# Shaping a minibinder for a bacterial 5'-3' exonuclease

The starting design is an 81-residue helical minibinder set against the 5'-3' exonuclease domain from Buchnera aphidicola subsp. Schizaphis graminum. All structures and effects here are computed rather than measured, with outcomes drawn from comparing predicted interfaces.

Target sequence: IYPKEFIDLLALMGDSSDNIPGVPKIGIKTALFLLKKFSNIKNIYNNIEKIQSLPFRNAKNAAIQLKNYKKTAFLSYQLAKIKLDVPINITSEEITLKK

Starting design: SELLDLLKEMIKRFGLEGAEELIEEFEKAVNERDTISMRLVIALVIYRIAKQYESQGRDLPKSEDREEVIRYYMRLMRLIQ

In silico complex, binder last:
Amino acid sequence: IYPKEFIDLLALMGDSSDNIPGVPKIGIKTALFLLKKFSNIKNIYNNIEKIQSLPFRNAKNAAIQLKNYKKTAFLSYQLAKIKLDVPINITSEEITLKK
Amino acid sequence: SELLDLLKEMIKRFGLEGAEELIEEFEKAVNERDTISMRLVIALVIYRIAKQYESQGRDLPKSEDREEVIRYYMRLMRLIQ
Repeated sequence: IYPKEFIDLLALMGDSSDNIPGVPKIGIKTALFLLKKFSNIKNIYNNIEKIQSLPFRNAKNAAIQLKNYKKTAFLSYQLAKIKLDVPINITSEEITLKK
Repeated sequence: SELLDLLKEMIKRFGLEGAEELIEEFEKAVNERDTISMRLVIALVIYRIAKQYESQGRDLPKSEDREEVIRYYMRLMRLIQ
């Protein structure tokens, strides 16, 4: 099963092997923190003004990157959604039914 | 550490390269009992394995390895619970 937040994870951190740009300088550590706190990329952006004050390393820089690259983040979300449907369809959809 | 050992075993079994940061983040998630992060890292590992197969001209969903990947996934999920 792919967790519901997985597409959002890829949208934030990107994946160069699939040409998913992500948000620059947002790596796995920051992306996991944000998704644990806000659940999805839409909620992250709805709370964008709170991010700089969060208790994780480089929160100010993360907030700046998220603000500057909002279009890229949502484009990356759509790219990740397509990539999961094509190359790994057995893990996302089949495992969700086995929940 | 059973969770960490199993994830490492999976990474080794499928020859996933460059997984050091994934292992580090998984270990952190296990130590913190952060099941959301554990599940996300497992998904990322599986995703990366499939992409590595594609780069080699292989198609993981249609390969003999598909069922084995699913078995590792199920074992990891049972340990998280």

Binder helix 3 forms the centre of the interface. Its L40, A43, L44 and Y47 surround target F6, while R48 and K51 form salt bridges with target D15 and D18, respectively. On one flank, helix 2 meets target I28 and K29, and loop residue D34 pairs with target K36. On the other, helix 4 reaches target I1, I90, E94 and I95.

Each mutant is made from, and compared with, the best design so far, called the working design. Residues belong to the binder unless marked as the target's.

## 1. What do the loop mutations E17T and P61A do?

Prediction: They are tolerated without benefit, so the working design stays. Position 17 has no lasting target contact either way. A61 trades proline's contact with target I90 for target I88 and gains a backbone hydrogen bond to target P87. The loss of R66's salt bridge may offset this.

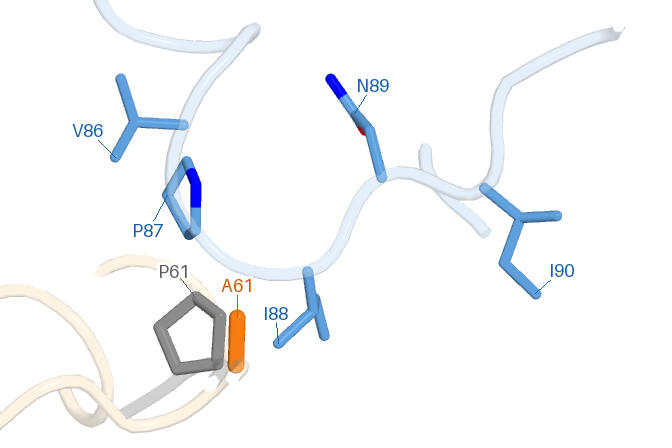
P61A is shown with the old side chain gray, the new one orange and target V86 through I90 blue. These views use one predicted model apiece and draw its polar contacts as dashes; some don't hold up in repeat predictions, and the text doesn't count them.

## 2. How do S37L and A50I in helix 3 fare with R66S in helix 4?

Prediction: The mutant performs about the same in silico and is not kept. In a shifted pose, L37 retains target L32 and adds target K36, while I50 grazes target Y2. S66 gives up target I90 and E94, suggesting that these contacts are dispensable or compensated.

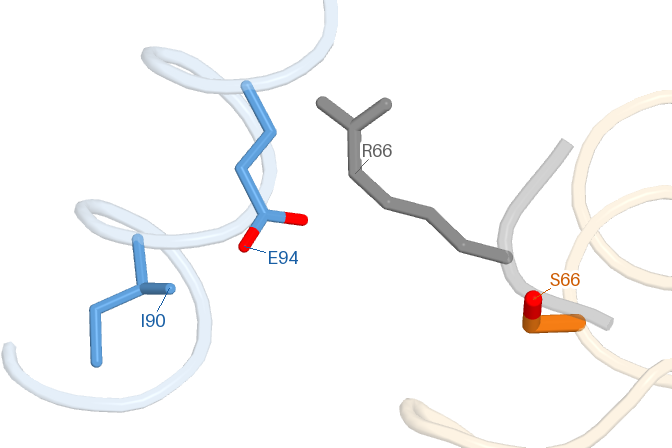
R66S is shown near target I90 and E94.

## 3. What follows from S37M, A43L and L44M in helix 3?

Prediction: The mutant is a poorer predicted binder and is dropped. Originally, S37 meets target L32, A43 meets target Y2, P3 and F6, and L44 meets target F6 and M13. Longer side chains may crowd this face, but the mutant cannot be placed reliably enough to tell.

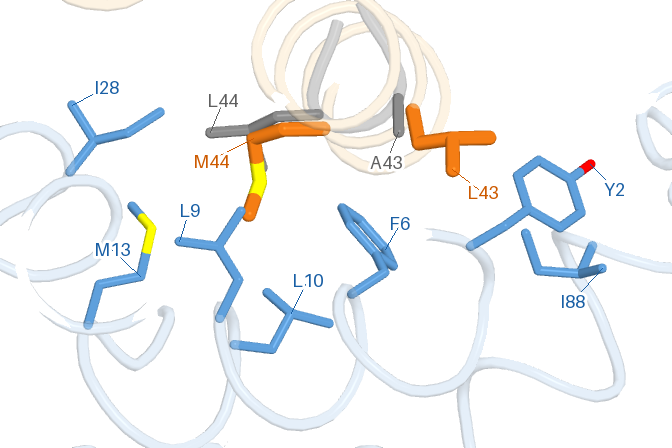
L44M and A43L appear with target Y2, F6, L9 and M13.

## 4. What happens with E21W, S37Y and R66D, in helices 2, 3 and 4?

Prediction: They are expected to reduce affinity and are discarded. The original residues touch target I28, L32 and I90, respectively. Aspartate cannot reproduce arginine's salt bridge to target E94, although mutant 2 tolerates losing it. The new pose is too uncertain to reveal a cause.

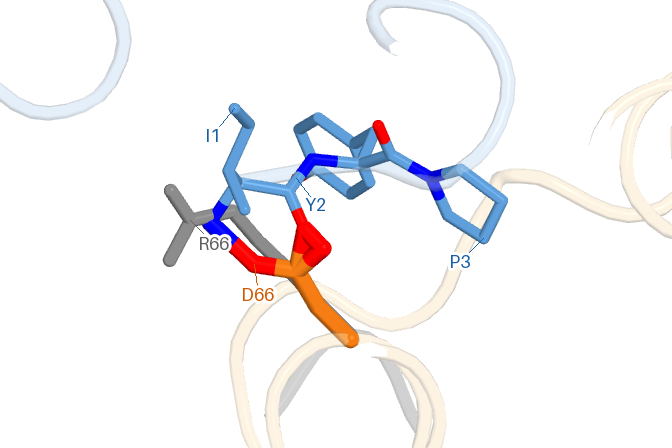
R66D appears with target I1, Y2 and P3, the old binder overlaid on the new pose.

## 5. How does helix 3 respond to I36F, R39T and A43S?

Prediction: The mutant is a far better predicted binder and becomes the working design. Where I36 has no lasting contact, F36 lies against target E5, L35 and K36, whose nonpolar portions suit an aromatic ring. T39 settles onto target P3, which arginine only brushes. S43 stays beside target Y2 and F6 and hydrogen-bonds to the backbone of target I1, as Y73 loses its own bond there. Any of the three mutations may contribute.

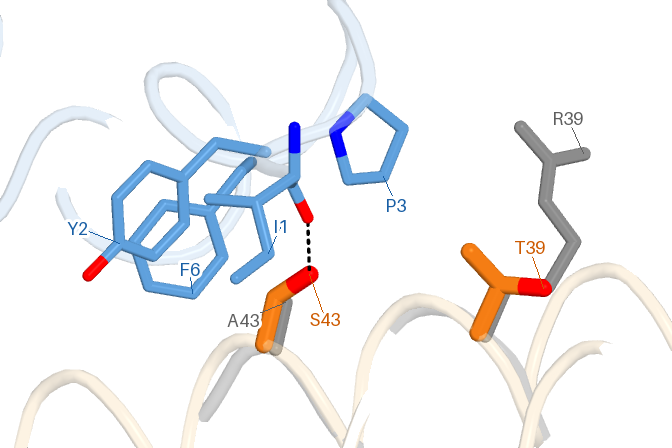
A43S and R39T are drawn with target I1, Y2, P3 and F6.

## 6. What is the effect of T39Y and R48H in helix 3?

Prediction: The pair is predicted to be severely damaging and is dropped. Y39 keeps target P3 and adds target L97, but the salt bridge to target D15 dwindles to a faint touch, plausibly because histidine is shorter than arginine and mostly neutral. S43's hydrogen bond also disappears.

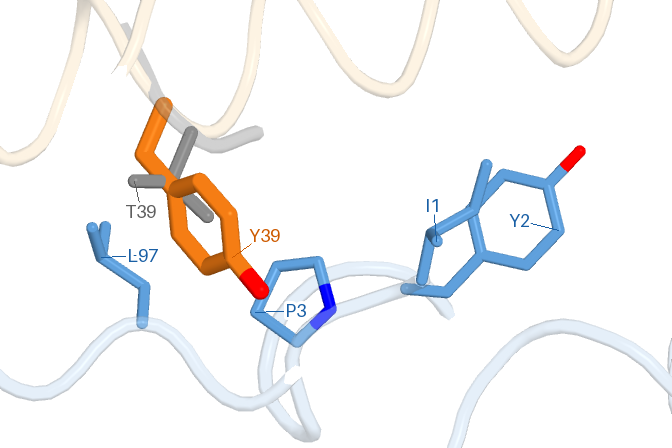
T39Y is drawn with target I1, Y2, P3 and L97.

## 7. What do F36D, L40S and K51R do along helix 3?

Prediction: The mutant greatly underperforms in silico and is discarded. In the working design, F36 and L40 cover a patch including target F6, L32 and L35, and K51 pairs with target D18. Arginine preserves the charge, whereas aspartate and serine probably cover that patch poorly. No dependable pose emerges to check this.

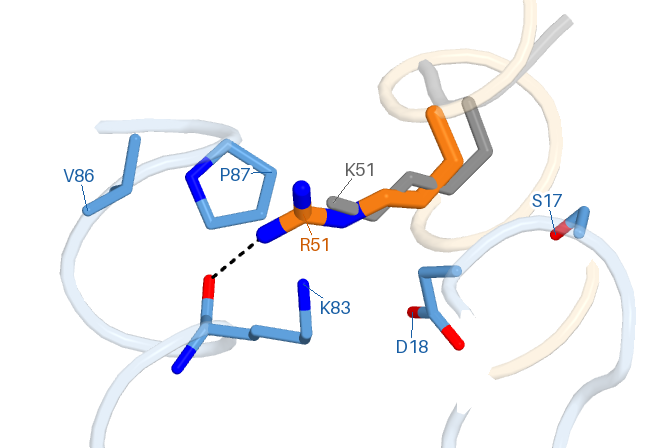
K51R appears with target S17, D18, K83 and P87.

## 8. How do V41I in helix 3 and M74E in helix 4 fare?

Prediction: They are expected to enhance affinity slightly, and both join the working design. Isoleucine's extra carbon turns a glancing touch on target L32 into a firm one. E74 only skims target I95 and K99, whereas methionine rests against target K98 and K99, though a negative charge may suit those lysines.

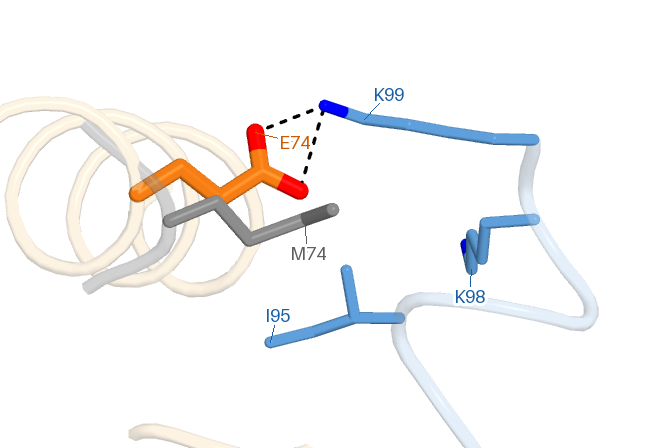
M74E is shown with target I95, K98 and K99.

## 9. What comes of Y47N in helix 3 with I70W in helix 4?

Prediction: The mutant underperforms in silico and is not kept. Y47 spans target Y2, F6, L10 and L84 and hydrogen-bonds to target D18. N47 keeps only target F6 and bonds to target D15 instead. W70 leaves target I90 and I95 for target I1. The pose shifts and R48's salt bridge breaks, perhaps because hydrophobic anchoring is lost.

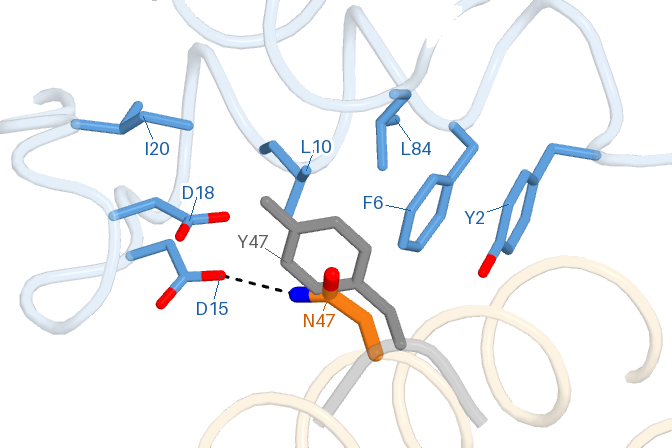
Y47N appears among target Y2, F6, L10, D15, D18 and L84.

## 10. What about I46W and Y47I in helix 3, with Y73W in helix 4?

Prediction: This is a far poorer predicted binder, so the working design stays. W46 maintains contact with target I1, while W73 nearly loses it. I47 still reaches target F6 and L84 but gives up target Y2, L10 and D18. Hydrophobicity alone may not replace tyrosine's reach and hydroxyl group.

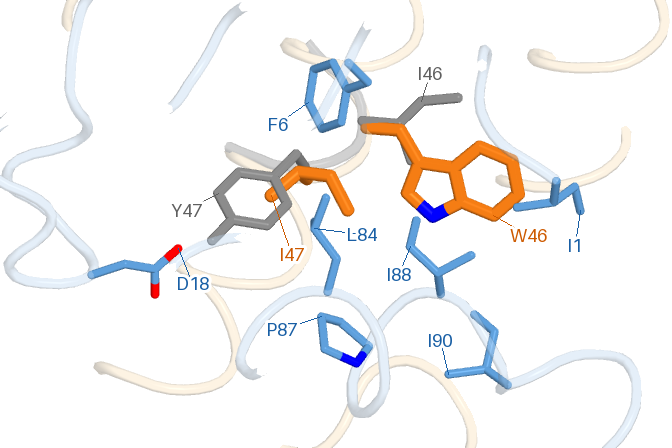
Y47I and I46W are shown with target I1, F6, D18 and L84.

## 11. How do F36D and L44F in helix 3 combine with loop mutation P61L?

Prediction: A large drop in affinity is expected, and none is kept. F44 adds target L9, and L61 sits more fully against target N89 and I90. However, D36 loses the ring's hold on target E5, L35 and K36, and the pose shifts. A short carboxylate seems ill suited beside a leucine and a glutamate.

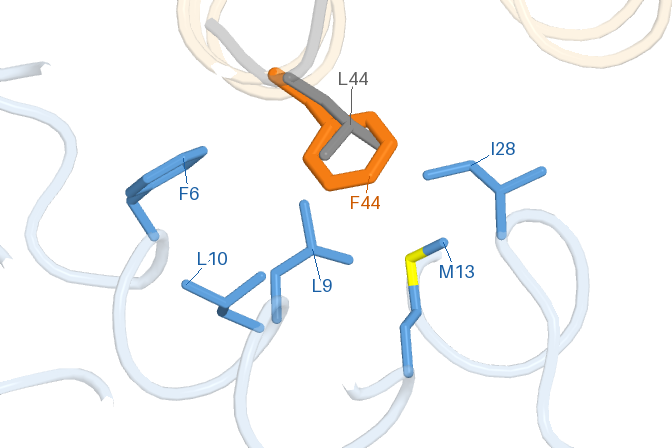
L44F is drawn with target F6, L9, L10 and M13.

## 12. What results from E25K in helix 2, L40F in helix 3 and loop mutation P61H?

Prediction: The combination is predicted to be highly damaging and is dropped. K25 removes the salt bridge to target K29 and may repel that lysine. F40 adds target L9 and H61 engages target I88 and N89, but D34 loses contact with target K36. The added contacts apparently fail to compensate.

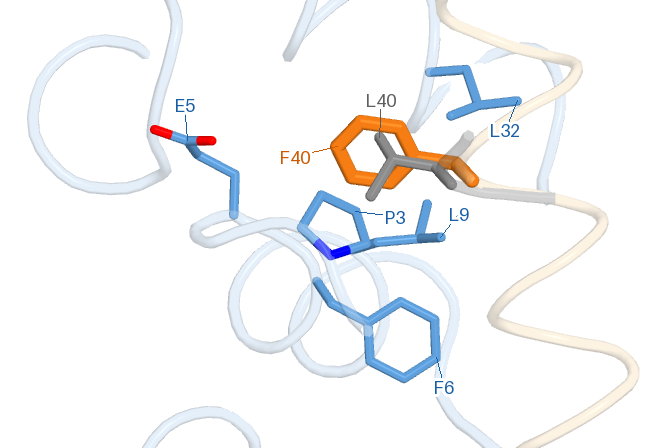
L40F appears among target P3, E5, F6, L9 and L32.

## 13. What do F36M and I42T do in helix 3?

Prediction: Expected affinity is essentially unchanged, and the working design stays. M36 covers target E5, L35 and K36 just as phenylalanine does, suggesting that nonpolar reach matters more here than aromaticity. Neither residue at position 42 engages the target consistently.

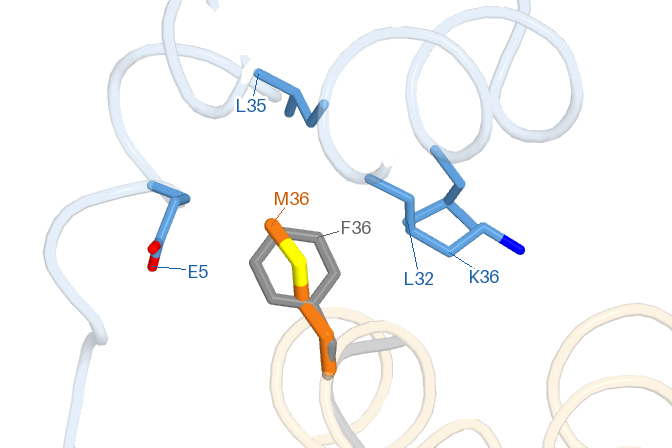
F36M is shown with target E5, L32, L35 and K36.

## 14. How does S37T in helix 3 fare with E74M in helix 4?

Prediction: The mutant falls far behind in silico and is discarded. T37 touches target L32 as serine does, and the restored M74 lies against target I95 and K98, replacing glutamate's light contacts. Elsewhere, S43's hydrogen bond and R48's salt bridge vanish. Contacts at the mutated positions do not explain so large a loss.

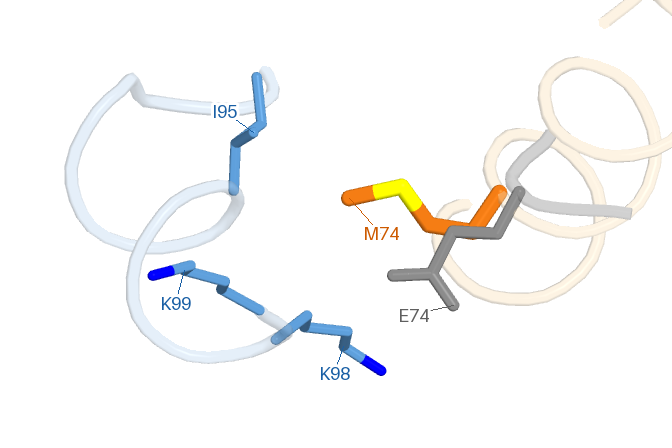
E74M is drawn with target I95, K98 and K99.

## 15. What happens when loop mutation P61A joins I70L and Y73H in helix 4?

Prediction: The mutant outperforms the working design in silico and replaces it. L70 keeps target I90 and exchanges target I95 for target I1, which H73 touches as tyrosine does. A61 brushes target I88 instead of target N89. Leucine may fit better between the two target isoleucines, but these modest changes leave the gain largely unexplained.

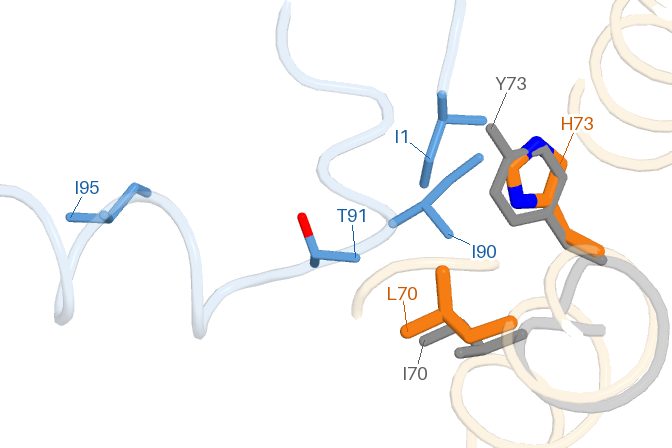
I70L and Y73H appear with target I1, I90, T91 and I95.

## 16. What is the effect of E25Y in helix 2, with F36W and R48N in helix 3?

Prediction: They are expected to reduce affinity sharply and are not kept. W36 adds target L32 and a hydrogen bond to target E5. However, neutral Y25 and N48 cannot maintain the salt bridges to target K29 and D15, and those losses plausibly outweigh the additions.

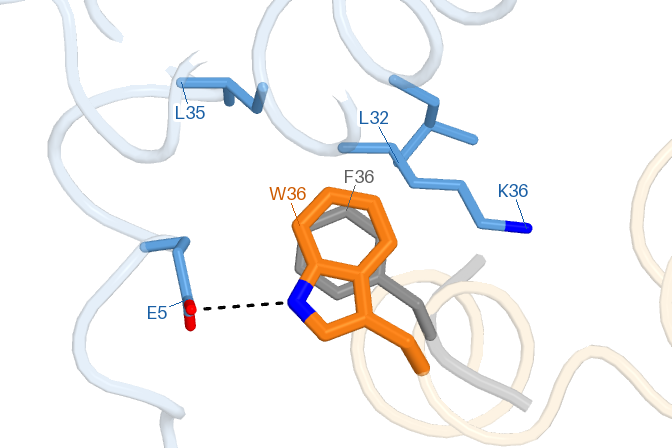
F36W is drawn with target E5, L32, L35 and K36.

## What this target wants from a binder

The best design overall is mutant 15, a far better predicted binder than the start, with a confidently modelled interface. It carries I36F, R39T, V41I, A43S, P61A, I70L, Y73H and M74E.

Final design: SELLDLLKEMIKRFGLEGAEELIEEFEKAVNERDTFSMTLIISLVIYRIAKQYESQGRDLAKSEDREEVLRYHERLMRLIQ

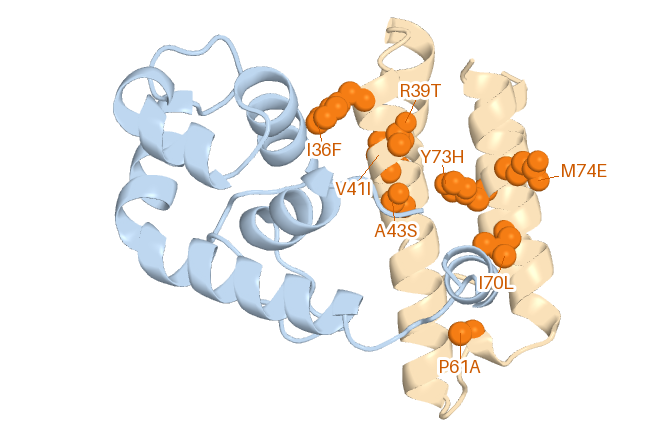
The final complex shows the target pale blue, the binder pale orange and side chains differing from the start as orange spheres.

Because every mutant combines mutations, preferences at single positions are inferences. The predictions favor a largely hydrophobic helix 3 face: phenylalanine or methionine at 36 against target L35, leucines at 40 and 44 around target F6, and isoleucine at 41 beside target L32. They also favor a small hydrogen-bonding residue at 43 for the backbone of target I1, and tyrosine at 47 to cover nonpolar surface while bonding to target D18.

Around this centre, the favored designs match charges, pairing E25, D34, R48 and K51 with target K29, K36, D15 and D18, respectively. Helix 4 contributes L70 and H73 against target I1, while positions 17, 42, 61 and 66 appear more permissive.

The predictions disfavor combinations that put aspartate at 36, replace Y47, enlarge several central side chains together, or remove the complementary charge at 25 or 48, even when new contacts appear elsewhere.